Researcher: The target is an archaeal DUF192 domain-containing protein: MIQNKTKNKILTDESKLLSNPWEQSKGLMFSKKKGDYGLIFDFGKERQVSLHMFFVFYSIDVLFLDSNKKVVDMKQGFKPFTTYTAKKRVKYVLELPNKVISLTNTSLGDLISIK

The starting antibody Fv, numbered sequentially along each chain, is: VH: QVKLVQSGAEVKKPGASVKVSCKASGYTRTGPIYAWVRQAPGQGLEWIGEILANRGLTNYAQKFQGRATMTADTSTSTVYMELSSLRSEDTAVYYCARQDEDTNGMTVWGQGTTVTVSS VL: DIQMTQSPSSLSASVGDRVTITCQASQDIDDDLNWYQQKPGKAPKLLIYYASSLQSGVPSRFSGSGSGTDYTFTISSLQPEDIATYYCQQGYSKGTTFGGGTKVEIK

This is the structural model for those sequences.
């Protein structure tokens, strides 16, 4: 479960932690969309991160978290066959269903719980 | 194929409330988003709000904040929109529509529910 | 709320004519613009999504273009069955809005 603690809202009920490079490289490629499922990328330390949507055929929302799990960047409606580079160094990336950020009123600075 | 079937026409007096239902049939994915859109006679389309049905999360247009209430019953695959403190200008056809995540648009629409507000 | 200014409000054209409708958003909407057709007494039908992508089953005479705040919808050769009202709609985050609509008639 991924929760926005600041807004007291659940972002997704189900999640998968991707901590090894192979899982992180695959991400959502060639997957079917899952409406209530999030991917958690844990990079071990804060770093610069670039994402791609090659071979992902649906839009998603993305949260970028620092080591304290504070939202430091967001990409809403991340479209197929595009790329995005986080504006800050981050330890976690959350790939979430489209529109979750807007429907939960998630904002920069919010604290996220990953369980 | 998803099909949306709405409740029947309503006639209401000013100051009353109306609750319109929208039942989804066919297969559905987890986490569907439903929108409510109305159209007054001879007028354009006006978005009221949206609901993430499995969570009850809502967004409302500013004009309807405080008057519109959307709810969902996932056990019956039905969403509801209630509009309170009705006025004559609320006379319209009310549509529910389902957002398609692949197109990010409203690809499935209900047949519409006519709500008439008259004294 | 993001305001959508759609023009013209109505137009008349002959069968075979090229028809162009425009929408301007009050802010950049990152190509999250959809176009709908609505015939009298019917619910709207999605034609174009993401500014320029054609919805499945929609004839190729319909197209969309634009970016940022300025978007255009085109019917390359107007057919009798294209008599309808056309709406733009932004799908950018924090809700949505429709343009005022464009009624298309045959001369």

All structures and binding outcomes here are computed, not measured.

The first mutant combines VH G31R and E101D. What happens?

Modeller: VH Gly31 has no stable contact, and VH Glu101 only grazes target Lys33 and Asn98. Predicted affinity rises, making this the current lead. Both new residues hydrogen-bond with target Asn98, the arginine to its backbone. Anchoring that loop probably helps, though either substitution could be responsible.

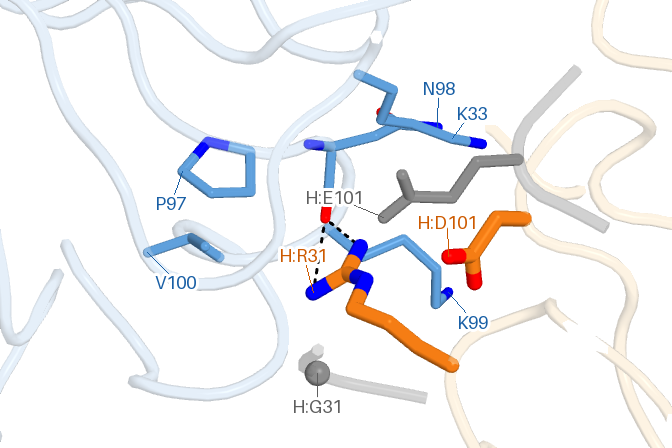
VH G31R and E101D near target Lys33 and Asn98, with old side chains gray, new ones orange and target residues blue. The close-ups each come from a single predicted structure, whose polar contacts are dashed; the text goes by what most predictions agree on, which may be fewer bonds.

Researcher: What about VH T30S with VL K94R?

Modeller: VH Thr30 makes no lasting contact, while VL Lys94 lies against target Ser102 and hydrogen-bonds to Asn105. Predicted affinity is essentially unchanged, so neither is kept. The serine stays unengaged, and the arginine largely repeats the lysine's role, with extra packing on target Asn105.

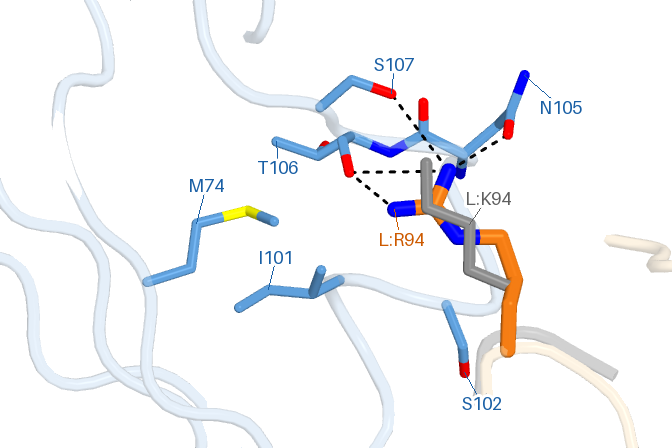
VL K94R beside target Ser102 and Asn105.

Researcher: And VL K94R together with VL T96W and VH Q99I?

Modeller: VL Lys94 has those same partners, VL Thr96 has none, and VH Gln99 brushes target Lys99. The combination is computed to be favorable and becomes the current lead. VL Arg94 now also hydrogen-bonds to the target Ser102 backbone. The isoleucine packs against target Lys99, which the tryptophan just reaches. Nonpolar groups may suit that lysine's hydrocarbon stem, but the contributions cannot be separated.

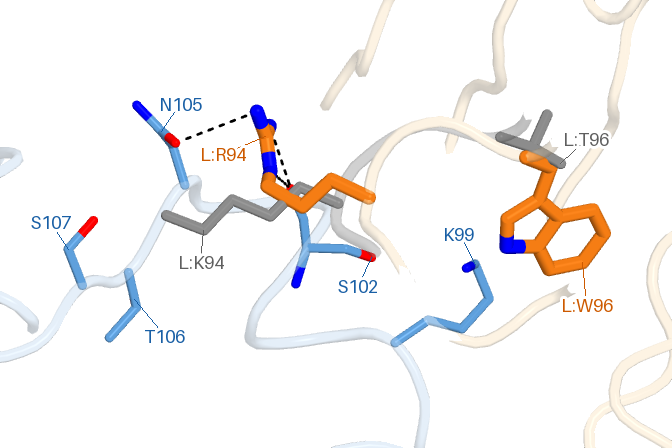
VL K94R and T96W near target Lys99, Ser102 and Asn105.

Researcher: How do VH R29T, VH N104S and VL Y50Q fare?

Modeller: VH Arg29 has no steady partner, and VH Asn104 skims target Asn98 and Lys99. VL Tyr50 hydrogen-bonds to target Ser59 and rests on Lys79. This mutant is inferior by the score. The VH positions change little, but the glutamine loses the Ser59 bond, and VL Asp30 loses its bonds to target Lys79. Removing the ring may loosen this patch.

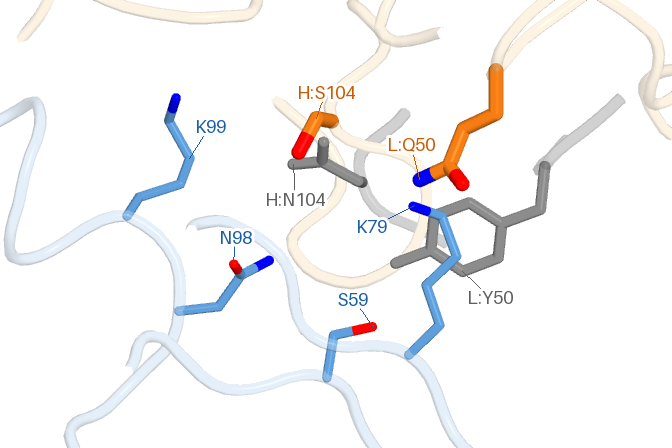
VL Y50Q and VH N104S with target Ser59, Lys79, Asn98 and Lys99.

Researcher: What comes of VH R31A with VL D32P?

Modeller: VH Arg31 lies against target Gly35 and Pro97 and bonds to the Asn98 backbone. VL Asp32 forms a salt bridge with target Lys79. Predicted affinity falls sharply. Alanine retains only the Gly35 contact, proline engages nothing, and VL Asp30 also lets go of target Lys79. Weakening two anchors at once probably explains the size of the drop.

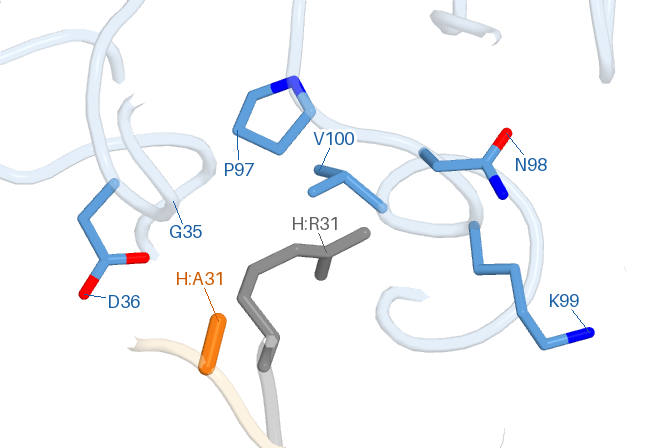
VH R31A near target Gly35, Pro97 and Asn98.

Researcher: Consider VH L57D and D102S.

Modeller: VH Leu57 packs against target Leu103, and VH Asp102 pairs with target Lys33. The mutant comes out ahead in the prediction, and both substitutions carry forward. VH Asp57 keeps the Leu103 contact and adds a salt bridge to target Lys9, while VH Arg55 gains one to target Asp13. These plausibly outweigh the bridge surrendered by the serine, which only grazes the target.

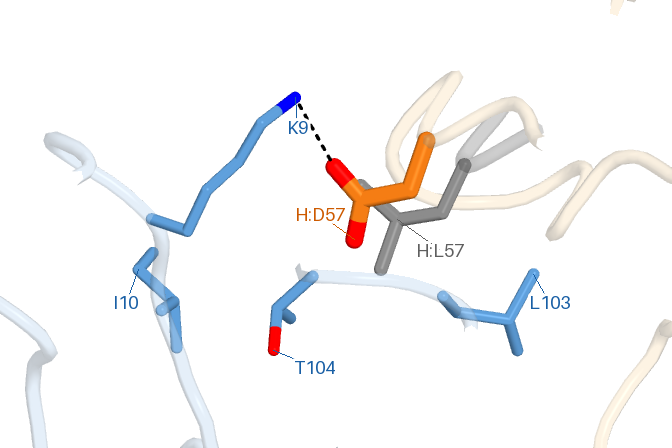
VH L57D beside target Lys9 and Leu103.

Researcher: What do tyrosines do, as VH R55Y and S102Y?

Modeller: VH Arg55 packs on target Ile10, bonds to its backbone, and forms salt bridges with Asp13 and Asp36. VH Ser102 lightly touches target Lys33, Tyr58 and Ser59. The pair is computed to be strongly unfavorable. VH Tyr55 hydrogen-bonds to both aspartates but cannot offset their charge, a likely cost. VH Tyr102 packs against target Phe57 and Tyr58 without rescuing the mutant.

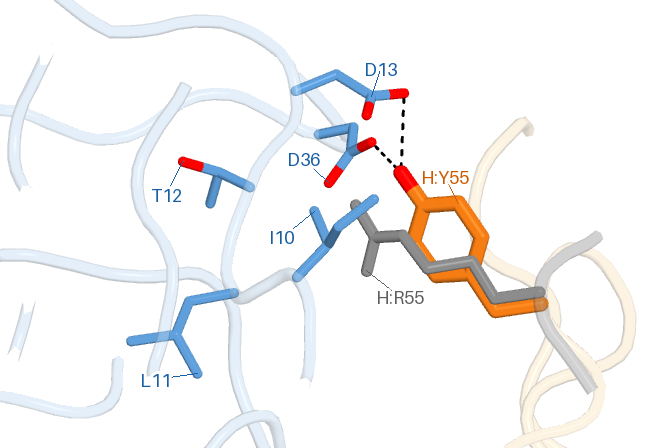
VH R55Y among target Ile10, Asp13 and Asp36.

Researcher: Suppose we take VH D57G with VL R94K.

Modeller: VH Asp57 engages target Lys9 and Leu103, while VL Arg94 holds target Ser102 and Asn105. The mutant comes out far behind in the prediction. Glycine forfeits the salt bridge and most of the packing, and lysine keeps only its packing on target Ser102. Both losses may matter.

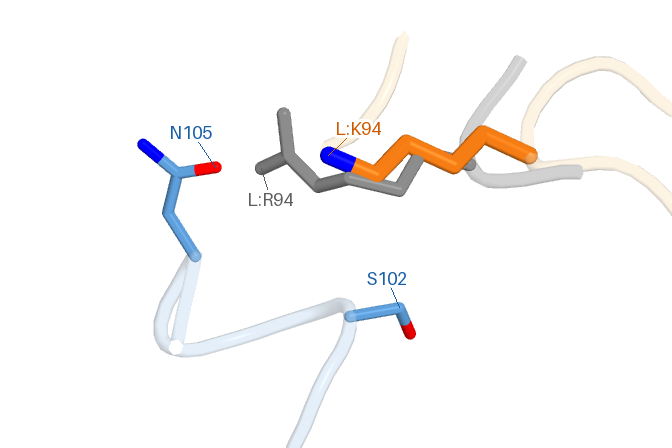
VL R94K beside target Ser102 and Asn105.

Researcher: What about VL Y50W alone?

Modeller: VL Tyr50 bonds to target Ser59 and leans on Lys79. The substitution is predicted to be helpful and joins the current lead. Tryptophan gives up that hydrogen bond but spans target Lys79 and Pro80, and VH Ser102 gains backbone hydrogen bonds with target Ser59. The broader ring probably covers the proline and lysine stem better, and may help seat CDR-H3.

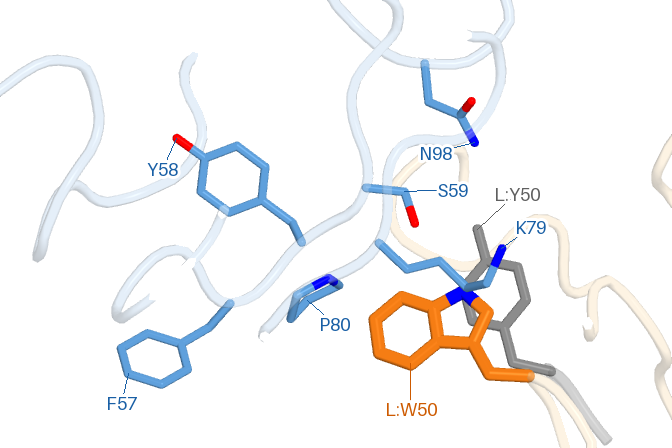
VL Y50W near target Ser59, Lys79 and Pro80.

Researcher: How does VH R31G with T58I compare?

Modeller: VH Arg31 contacts target Gly35, Pro97 and Asn98, despite sitting near the like-charged Lys33. VH Thr58 grazes target Leu103. Predicted affinity falls steeply. Isoleucine still only grazes, whereas glycine loses every contact, and VH Asp101 loses its bond to target Asn98. The missing arginine is the likelier cause, though it is not isolated.

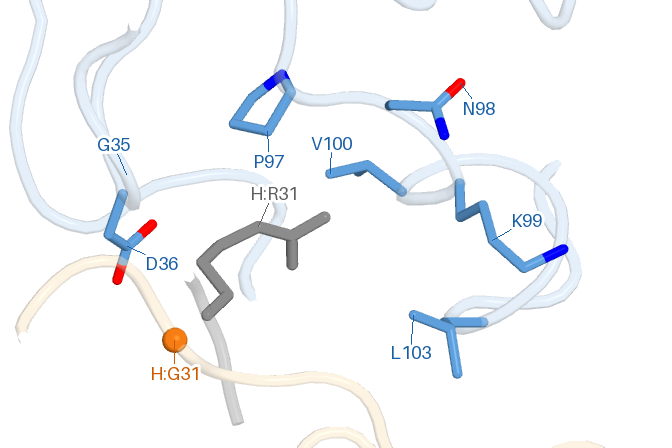
VH R31G near target Gly35, Pro97 and Asn98.

Researcher: And VH N59Y, VH S102L and VL W50D together?

Modeller: VH Asn59 brushes target Ser102. VH Ser102 packs on target Lys33 and bonds with Ser59, and VL Trp50 covers target Lys79 and Pro80. This mutant is far inferior by the score. The tyrosine adds little, and the leucine trades the Ser59 bonds for packing on target Tyr58. The aspartate hardly reaches target Lys79, suggesting that opposite charge cannot replace a ring here.

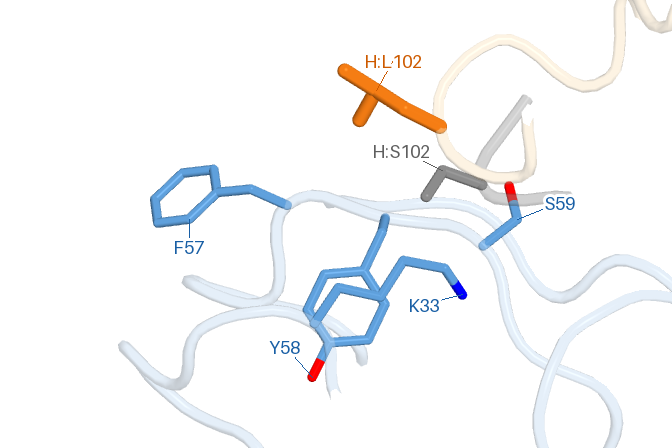
VH S102L among target Lys33, Phe57, Tyr58 and Ser59.

Researcher: What does VH D57G do by itself?

Modeller: VH Asp57 still pairs with target Lys9 and packs on Leu103. The substitution is predicted to be harmful. Glycine loses the bridge and scarcely meets Leu103, which supports a real role for the aspartate side chain. The drop is smaller than with VL R94K included, hinting that the arginine contributes too, although the current lead has changed in between.

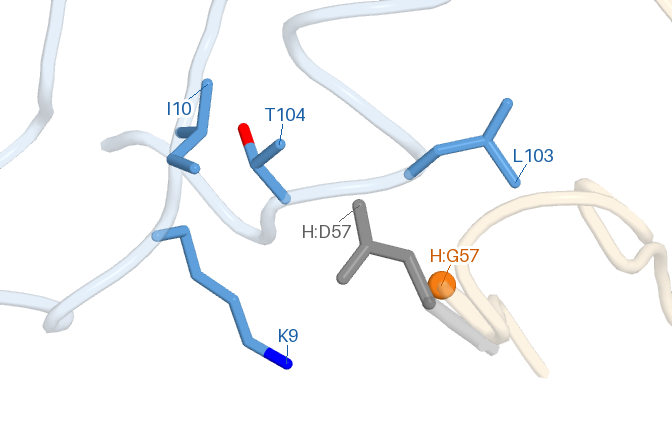
VH D57G beside target Lys9 and Leu103.

Researcher: What about VH R31K, L52F and D101E?

Modeller: VH Arg31 holds target Gly35, Pro97 and Asn98, VH Leu52 packs on target Leu103, and VH Asp101 bonds with target Lys33 and Asn98. The trio is computed to be unfavorable. Phenylalanine and glutamate preserve their predecessors' contacts, but lysine only skims the target and loses the Asn98 hydrogen bond. Positive charge alone therefore seems insufficient at VH 31.

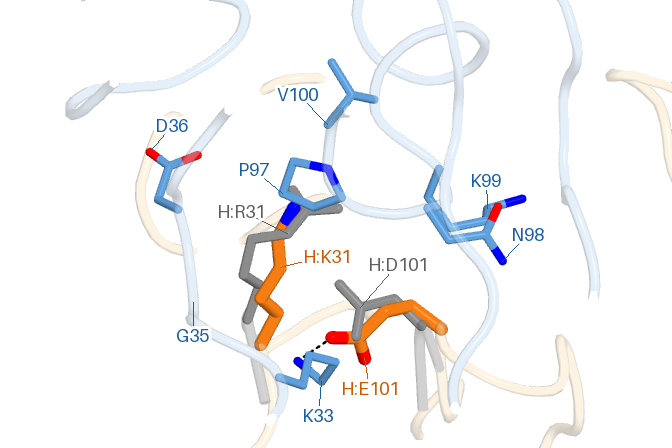
VH R31K and D101E near target Lys33, Gly35, Pro97 and Asn98.

Researcher: And VH N54S with VL G91D?

Modeller: Neither VH Asn54 nor VL Gly91 has a stable target contact. The mutant is superior by the score, and both are kept. Neither replacement engages the target, so direct contacts do not explain the gain. Elsewhere, VH Glu50 gains a hydrogen bond to target Ser102, and VH Arg55 one to the target Leu11 backbone, perhaps through small loop shifts.

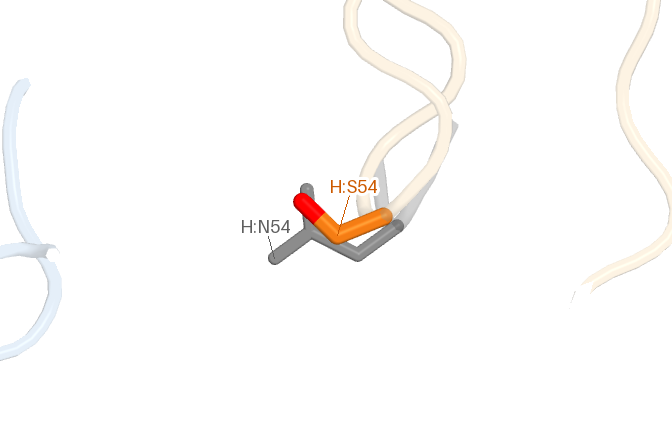
VH N54S, with no target residue close enough to be drawn.

Researcher: Which design is best overall?

Modeller: That last mutant, which comes out far ahead of the start in the prediction: VH: QVKLVQSGAEVKKPGASVKVSCKASGYTRTRPIYAWVRQAPGQGLEWIGEILASRGDTNYAQKFQGRATMTADTSTSTVYMELSSLRSEDTAVYYCARIDDSTNGMTVWGQGTTVTVSS VL: DIQMTQSPSSLSASVGDRVTITCQASQDIDDDLNWYQQKPGKAPKLLIYWASSLQSGVPSRFSGSGSGTDYTFTISSLQPEDIATYYCQQDYSRGWTFGGGTKVEIK

It carries VH G31R, N54S, L57D, Q99I, E101D and D102S, with VL Y50W, G91D, K94R and T96W.

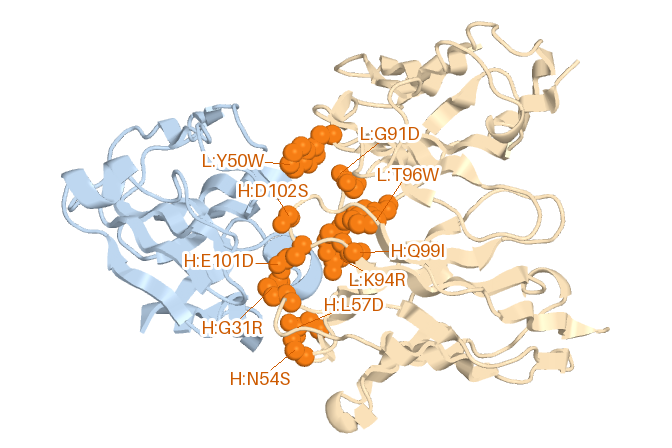
The final complex, with the target pale blue, the binder pale orange and side chains that differ from the start as orange spheres.

Researcher: What does this target want from a binder?

Modeller: The predictions favor acidic partners for its lysines: VH Asp57 for target Lys9, VH Asp101 for Lys33, VH Glu50 for Lys99, and VL Asp30 and Asp32 for Lys79. They favor arginine at VH 55 for target Asp13 and Asp36, at VH 31 for the backbone of target Asn98, and more tentatively at VL 94 for target Ser102 and Asn105.

They also favor a broad aromatic ring at VL 50 over target Lys79 and Pro80, nonpolar packing around target Lys99 and Leu103, and a small serine at VH 102 beside target Ser59.

Avoid glycine at VH 57. Replacing those arginines, removing the VL 50 ring, putting proline at VL 32 or adding bulk at VH 102 also looks unfavorable, though that evidence comes from combined substitutions.